# Side-chain changes at the interface of a minibinder with an HTH crp-type domain-containing protein

## The starting design

The starting design was a 65-residue minibinder whose two helices, joined by a short loop, lay against a helical stretch of its target, an HTH crp-type domain-containing protein.

Target sequence: MAAQLSIEHIRSLGGVARTFVAGSVICDYDNDTPRLLFVLDGWASRSKMLPNGTRFMTEFVLRGDMISTSLTALSRETVRAITNVTVMVFPDFTSLPKIEAPTFFYRIVIAELVRHQARMSERLANIGRRDALEKTGYLLLELGARIGTSRDYANAEYFDCPLTQADIGDAVGLSTVHINRVLRDMREAGLLSFRNGVVAFLDRPRLADLVDFDESCFDTTMV

Starting binder sequence: MSEKELKSEKRRELLKLLEEKQKEMDKIEKELENTDDLDEMQELFKEFVEIVKKMQKIIEEFLSA

Predicted complex (target, then binder):
């Protein structure tokens, strides 16, 4: 059974709110203070700079997700705000004395991190086997499922998306020119449209079938 | 065997290793559900961190291939 985490539970743990402006670094591999951050609002990205100088966007961080500064440092990643991001900041409970440890919190944090790693593994597998349209469609379906209200995401016809085509390209390993062409092709095929910061699913069942999308992999009880 | 074929085989091997590490993480999550002892939970979290370290090396190798 998946653990549940609400904003009320997070606030009751004594967190401190903080806002990061769009474009700023939330944490990176040089972070020396262990903290747990729960995202209350906004979009952030995780990325690596590869040895050849290219950037790979490994994951998106959305409302309801957690950032561990220690694990971000371990992963040699940077977390950067895409929009303004508001988080609730907690001490890293794994380093606290054993006096009032909320045992359900360990379960929730580990469960969320396991899901984060599973999403990353699936994205890597998709790099090697899906074509450009499938990669892009899969990503947009995933984001739609994570952004919509959890109980109604299967019926969602659109969502606000602040990503640029360059952001999408970084996430799926394709050039901005290639993404532009793919988005045009999907719109002309009646599958989806991405214009003016809005992704609209014109034929979500057909797109989901085309990319072999498994909605159960992205269900969450935390939003 | 061509350089492209060797790279593709290496990536498949790395994905298999990632699957193995994912199973280890799933086991840690299950063990956490079966204990209320904070000392045990802290030891399980330390094991989880070691698995994450190994996974990050595999991921970096995959992305560099």
């Amino acid at each position: 059974m998946a653990a549940q985490l609400s904003i009320e539970h997070i606030r009751s743990l004594g967190g401190v709110a903080r806002t990061f402006v769009a474009g700023s670094v939330i944490c990176d591999y040089d972070n020396d203070t262990p903290r747990l951050l729960f995202v209350l609002d906004g979009w952030a990205s995780r990325s690596k700079m590869l040895p050849n100088g290219t950037r790979f966007m490994t994951e998106f961080v959305l409302r309801g997700d957690m950032i561990s500064t220690s694990l971000t440092a371990l992963s040699r990643e940077t977390v950067r705000a895409i929009t303004n991001v508001t988080v609730m900041v907690f001490p890293d409970f794994t380093s606290l004395p054993k006096i009032e440890a909320p045992t359900f919190f360990y379960r929730i944090v580990i469960a969320e991190l396991v899901r984060h790693q599973a999403r990353m593994s699936e994205r890597l597998a998709n790099i090697g086997r899906r074509d450009a349209l499938e990669k892009t469609g899969y990503l947009l379906l995933e984001l739609g499922a994570r952004i919509g209200t959890s109980r109604d995401y299967a019926n969602a016809e659109y969502f606000d998306c602040p990503l640029t085509q360059a952001d999408i390209g970084d996430a799926v390993g394709l050039s901005t020119v290639h993404i532009n062409r793919v988005l045009r092709d999907m719109r002309e095929a009646g599958l989806l449209s991405f214009r003016n910061g809005v992704v609209a699913f014109l034929d979500r069942p057909r797109l989901a079938d085309l990319v072999d999308f498994d909605e159960s992999c992205f269900d969450t009880t935390m939003v | 065997m061509s350089e492209k074929e060797l790279k593709s085989e290496k990536r498949r091997e790395l994905l298999k290793l990632l699957e193995e590490k994912q199973k280890e993480m799933d086991k840690i999550e299950k063990e956490l559900e079966n204990t209320d002892d904070l000392d045990e939970m802290q030891e399980l979290f330390k094991e989880f961190v070691e698995i994450v370290k190994k996974m990050q090396k595999i991921i970096e190798e995959f992305l560099s291939a």

The binder's loop sat beside target Arg107, which formed hydrogen bonds with the binder's backbone and a salt bridge with its Asp36. Midway along the second helix, the binder's Phe45 and Phe48 met a largely nonpolar surface around target Ile110. At the far end, the binder's Leu15, Ile59 and Phe62 gathered around target Leu124.

All structures and binding outcomes described here were computational predictions, with nothing measured at the bench. Each round introduced substitutions into the parent sequence, meaning the best design so far, and was compared with it.

## The loop end and the central patch

Round 1 combined Met41Trp with Phe48Asp, and computed binding fell sharply. Tryptophan kept methionine's contacts, but aspartate scarcely reached target Ile110, Leu113 and Val114, which the phenyl ring had covered. The polar links to target Arg107 also disappeared. A short, charged side chain facing a hydrophobic patch was the likelier cause.

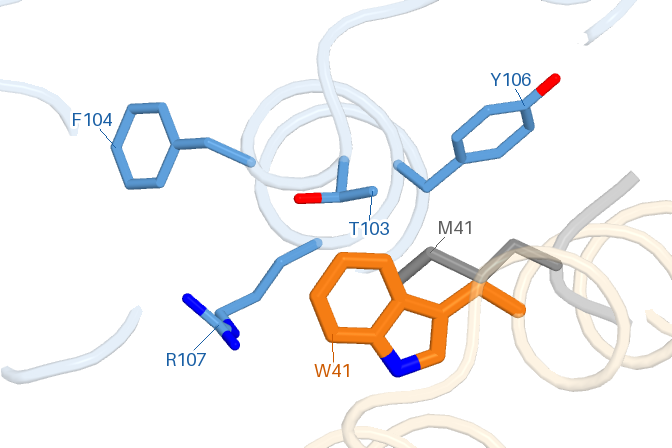
Met41Trp, with the old side chain in gray, the new one in orange, and target Thr103, Phe104, Tyr106 and Arg107 in blue. Only one of the repeated predictions is pictured each time, with dashes for its possible hydrogen bonds; some don't hold up in repeat predictions, and the text doesn't count them.

In round 2, Gln22Ala and Asp39Gln weakened predicted binding. Alanine no longer reached target Ala118, and neutral glutamine gave up the salt bridge to target Lys98. Neither found a lasting new partner, so either loss could have mattered.

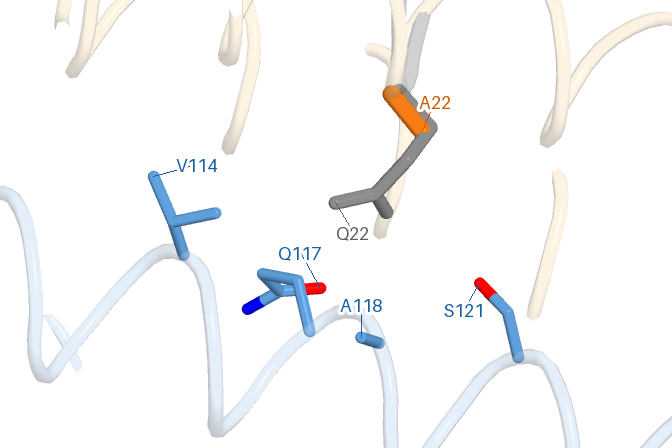
Gln22Ala beside target Val114, Gln117, Ala118 and Ser121.

Glu29Arg and Phe48Trp, in round 3, made the design much less likely to bind, by the model. Position 29 shifted from target Ala111 to Val114, while tryptophan exchanged target Ile110 for Leu71. The larger ring may have fitted the patch poorly, although the charge reversal at 29 could also have contributed.

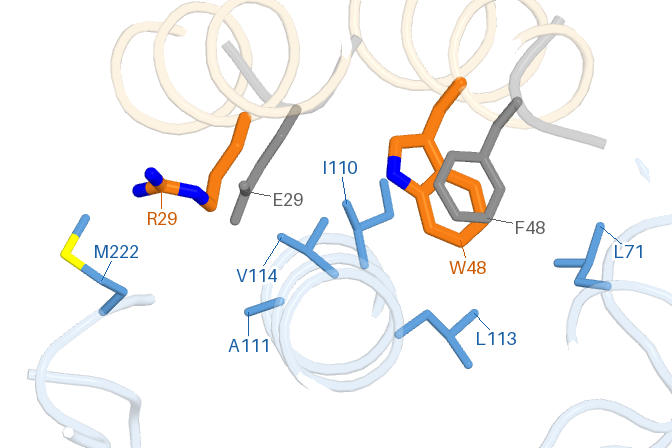
Phe48Trp and Glu29Arg with target Leu71, Ile110, Ala111, Leu113 and Val114.

Round 4 paired Leu38Val with Gln42Met and was predicted to be harmless. Valine left target Lys98 and Tyr106 for Thr103, while methionine settled against that tyrosine, which glutamine had only grazed. One contact may have compensated for another, and the parent sequence was retained.

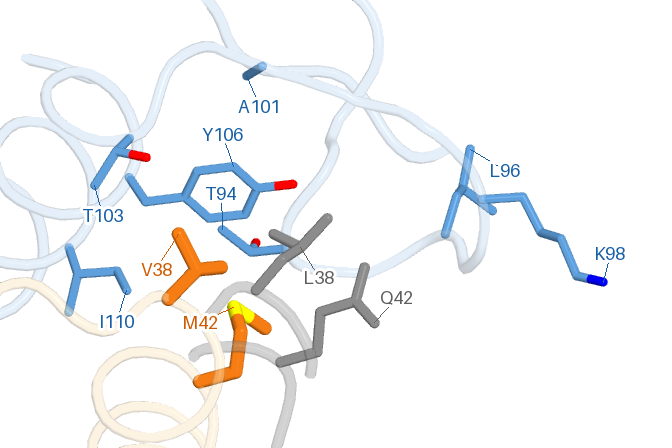
Leu38Val and Gln42Met near target Leu96, Lys98, Thr103 and Tyr106.

## The flanks and helix ends

With Gln56Met and Leu63Pro in round 5, predicted binding was far weaker. Methionine stayed near target Ser75 but could not reproduce glutamine's hydrogen bonds to it and to target Lys48. Proline lost leucine's contacts with target Leu50 and Phe56 and, lacking a backbone amide hydrogen, may also have frayed the helix end.

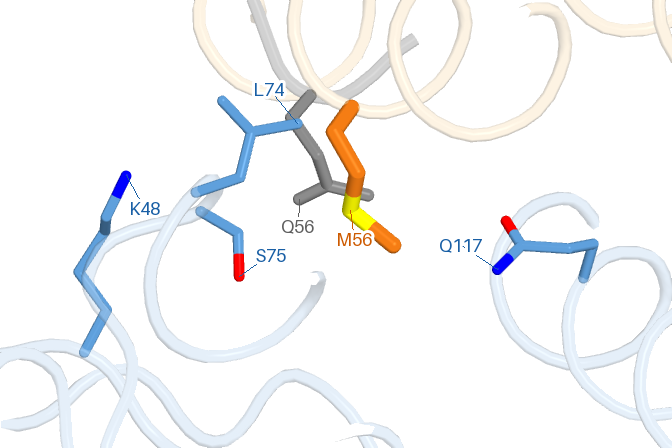
Gln56Met with target Lys48, Leu74, Ser75 and Gln117.

Round 6 introduced Leu15Met, Met41Leu and Lys53Trp, and computed binding went down. Positions 15 and 53 kept their partners, whereas leucine at 41 held target Thr103 and Tyr106 but lost Arg107. This suggested a role for methionine's unbranched reach, without isolating it.

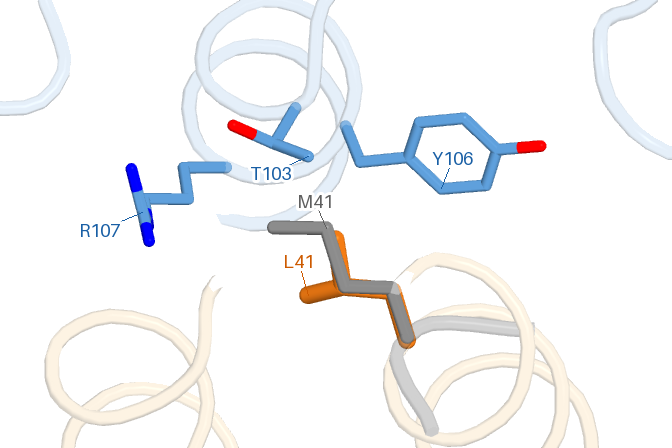
Met41Leu beside target Thr103, Tyr106 and Arg107.

Asp26His and Lys53Ala left predicted binding essentially unchanged in round 7, and were not adopted. Position 26 remained at the margin of target Val114, and alanine still touched target Leu74. Lysine's length and charge therefore appeared to add little.

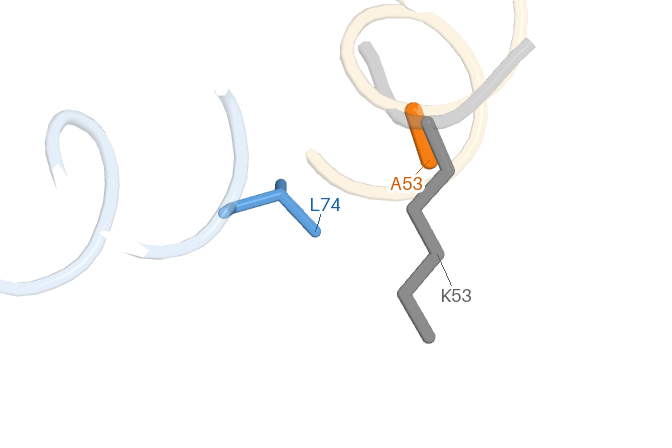
Lys53Ala next to target Leu74.

In round 8, Leu38Gln and Ile59Val gave a design about as likely to bind as the parent sequence, by the model. Glutamine traded target Lys98 and Tyr106 for contact with Glu100 and a hydrogen bond to the backbone of Ala101. Valine, still branched and nonpolar, preserved the contacts with target Met120 and Leu124. Both seemed tolerated, but neither was carried forward.

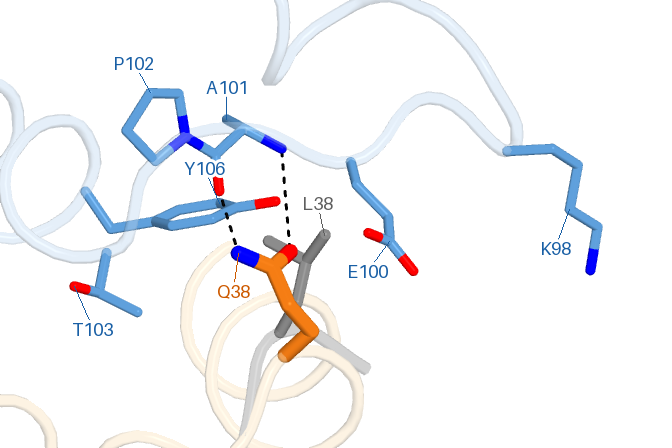
Leu38Gln among target Lys98, Glu100, Ala101 and Tyr106.

The round 9 substitutions, Phe48Trp, Phe62Trp and Leu63Phe, were predicted to be very harmful. Tryptophan at 48 again left target Ile110 for Leu71. Position 62 kept target Leu124, and position 63 gained it while the binder's Ile59 lost it, perhaps through crowding. Phe48Trp had now featured in two large declines, which made it a likely contributor.

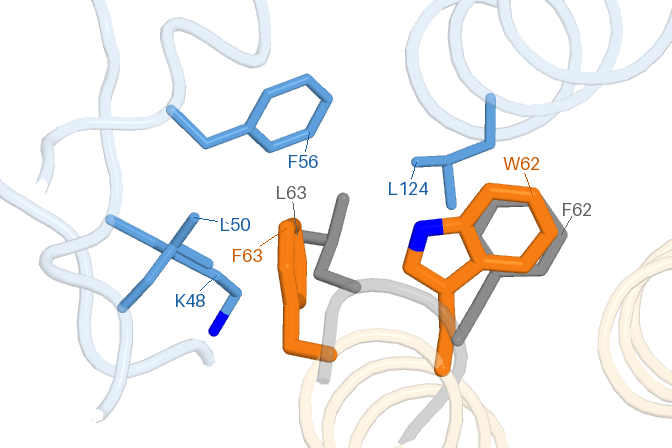
Leu63Phe and Phe62Trp with target Lys48, Leu50, Phe56 and Leu124.

Round 10 brought together Glu29Ile, Met41Gln and Gln42Ile, and predicted binding weakened. Isoleucine at 29 found nonpolar partners in target Ile110 and Val114, while position 42 remained peripheral. Glutamine at 41 retained only target Thr103, so losing Tyr106 and Arg107 may have outweighed any gain.

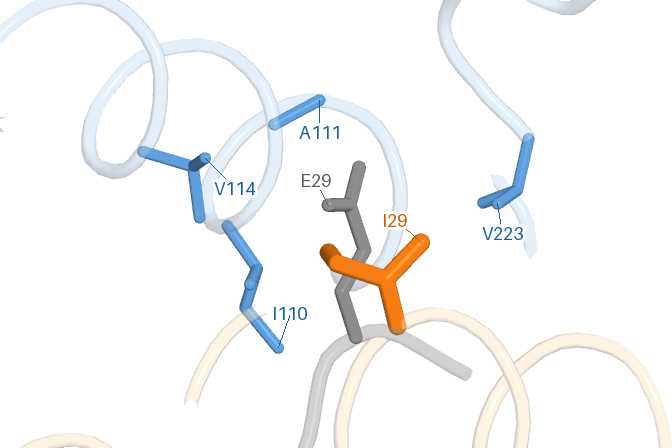
Glu29Ile near target Ile110, Ala111 and Val114.

Computed binding dropped with Leu15Gln and Met41Ile in round 11. Polar glutamine kept target Ala125 but lost Leu124, and the shorter, branched isoleucine reached only target Tyr106. Thinner packing at both ends of the interface was a plausible explanation.

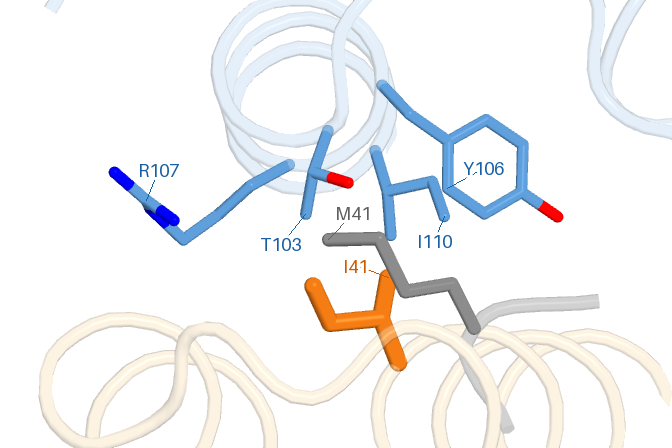
Met41Ile with target Thr103, Tyr106, Arg107 and Ile110.

In round 12, Glu29Asp and Phe62Trp were predicted to be harmful. The shorter aspartate only brushed target Ala111 and Val114, whereas tryptophan kept target Leu124 and added Ile127 and Gly128. Wider contact thus did not ensure a better prediction, though the responsible substitution remained unclear.

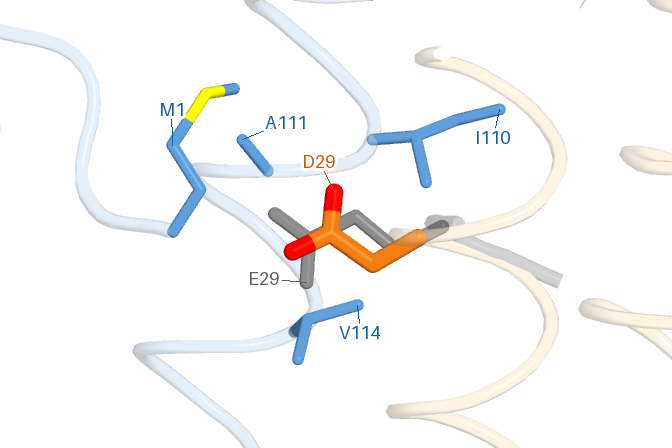
Glu29Asp beside target Ile110, Ala111 and Val114.

Round 13 tested Gln42Tyr with Phe62Lys, and computed binding went down steeply. Tyrosine made fuller contact than glutamine, reaching target Lys98 and Tyr106, and lysine remained against target Leu124. The contacts alone did not explain the decline, but replacing a ring with a charged side chain beside leucine may have been costly.

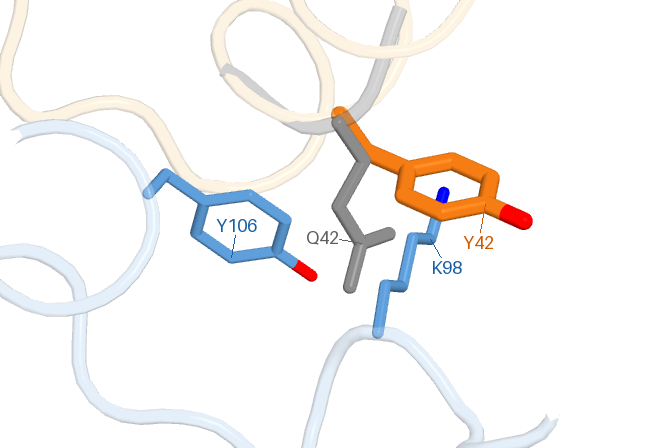
Gln42Tyr near target Lys98 and Tyr106, with the old binder superimposed on the new pose.

## Between the target's loop and helix

Asp26Glu and Gln56Asn, in round 14, strengthened predicted binding. Position 26 still only skimmed target Val114. The shorter amide at 56 gave up hydrogen bonds to target Lys48 and Ser75 and bonded instead to the target's Leu71 backbone and Gln117, bridging a loop and a helix. The binder's Phe45, Val49 and Ile59 also gained contacts with target Phe93, Leu71 and Leu74, respectively. These changes pointed to position 56, although it was not tested alone. Both substitutions entered the parent sequence.

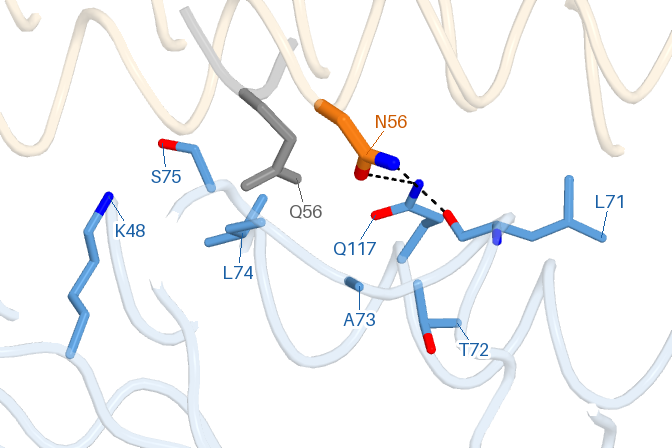
Gln56Asn among target Lys48, Leu71, Leu74, Ser75 and Gln117.

Round 15 added Leu38Phe, Met41Phe and Ile59Lys, leaving the design less likely to bind than the new parent sequence, by the model. The ring at 38 added target Lys98, while that at 41 left target Thr103 and Arg107 for Phe93, Tyr106 and Ile110. Lysine formed a hydrogen bond to target Gln117 but lost Leu74 and Met120, possibly a poor exchange in nonpolar surroundings.

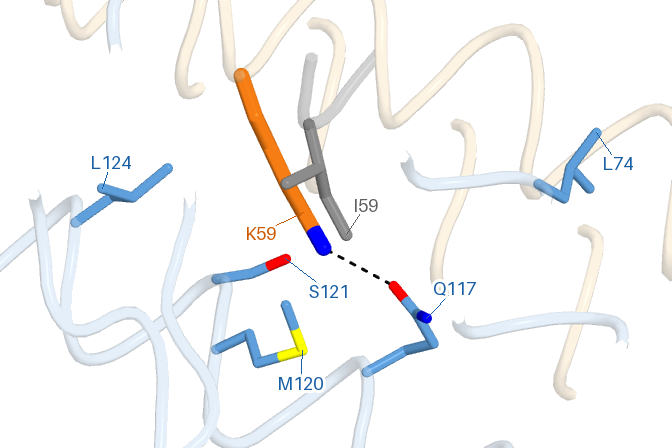
Ile59Lys with target Leu74, Gln117, Met120 and Leu124.

## The surface around target Ile110

In round 16, Glu29Gln, Leu32Ala and Phe45Leu were together predicted to be helpful. Glutamine kept the contacts with target Ile110 and Val114 while removing a charge beside them. Alanine gave up side-chain packing against target Arg107 and Ile110, but its backbone formed a hydrogen bond to the arginine. Leucine retained target Phe93, Tyr106 and Ile110, exchanging Val109 for Thr94. Smaller side chains may have let the helices seat more comfortably, and all three substitutions were carried forward.

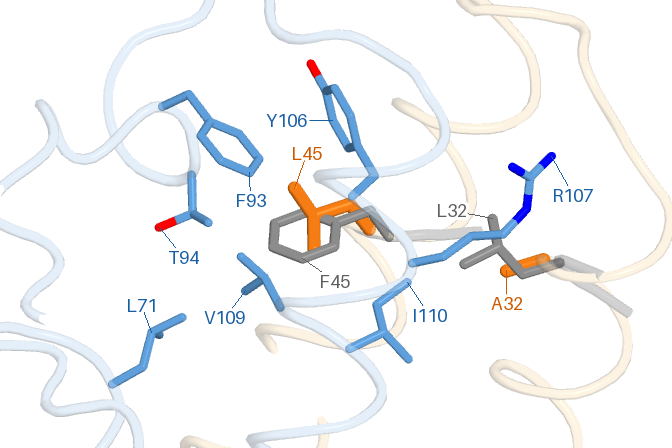
Phe45Leu and Leu32Ala with target Phe93, Thr94, Tyr106, Arg107 and Ile110.

Phe48Lys and Phe62Leu made predicted binding much weaker in round 17. The phenylalanines had covered the target's central patch and Leu124, but the variant could not be placed reliably, so its contacts were unknown. A penalty for charge at position 48 would agree with round 1.

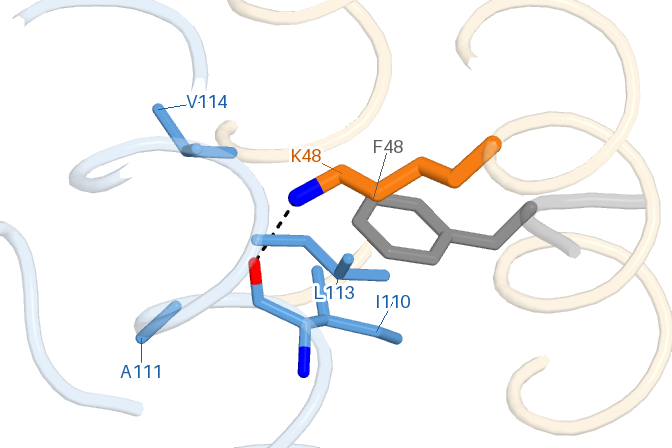
Phe48Lys with target Ile110, Ala111, Leu113 and Val114.

Round 18 combined Leu18Phe, Ala32Leu and Met41Val, and computed binding declined. Phenylalanine gained contacts with target Gln117, Met120 and Ser121, and the restored leucine again lay against target Arg107 and Ile110. Valine, however, left target Thr103, Tyr106 and Arg107 for Ile99, and the binder's Leu15 lost target Leu124. These losses may have outweighed the added packing, and the parent sequence stood.

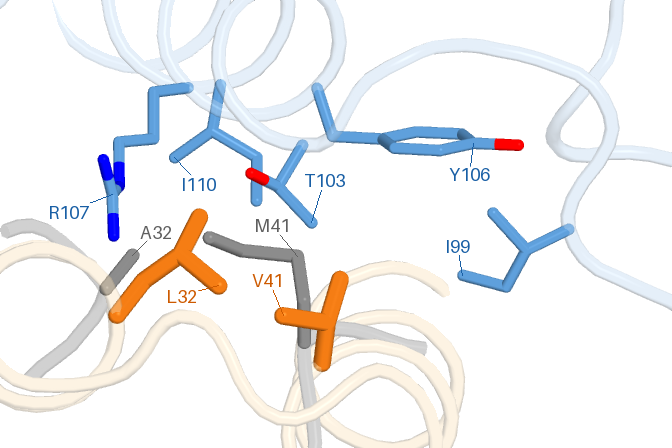
Met41Val and Ala32Leu near target Ile99, Thr103, Tyr106, Arg107 and Ile110.

## The interface as a whole

The best design came from round 16 and carried Asp26Glu, Glu29Gln, Leu32Ala, Phe45Leu and Gln56Asn. Its predicted binding was far stronger than that of the starting design, and its interface was modelled with confidence.

Final binder sequence: MSEKELKSEKRRELLKLLEEKQKEMEKIQKEAENTDDLDEMQELLKEFVEIVKKMNKIIEEFLSA

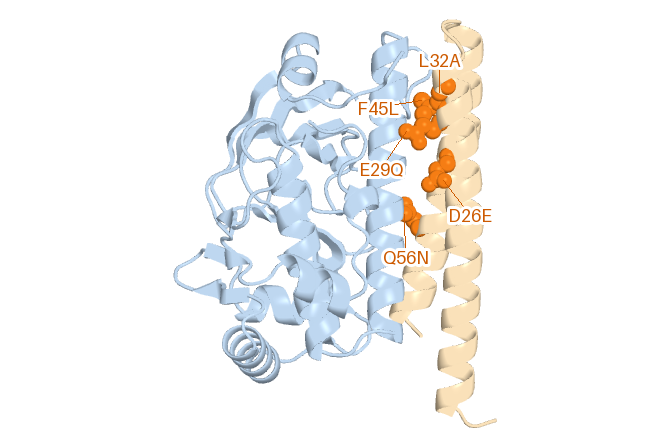
The final complex, with the target in pale blue, the binder in pale orange, and side chains that differ from the start as orange spheres.

Because substitutions always came in groups, preferences at single positions remained inferences. The predictions favored a hydrophobic stripe on the binder, centred on phenylalanine at 48 against target Ile110, Leu113 and Val114. At one end they favored methionine at 41, spanning target Thr103, Tyr106 and Arg107, beside a binder loop whose backbone and Asp36 held that arginine. At the other they favored the binder's nonpolar Leu15, Ile59 and Phe62 around target Leu124, with Leu63 alongside.

Around this stripe, the preferred combination had asparagine at 56 bridging the target's loop and helix, neutral glutamine at 29, alanine at 32 and leucine at 45. Binder positions 26, 38 and 53 appeared more permissive. The predictions disfavored designs with charge or extra bulk at 48, any tested replacement of Met41, lysine at 59 or 62, or proline at 63. Overall, they favored side chains matched to the local surface in size and polarity over larger ones that merely touched more of the target.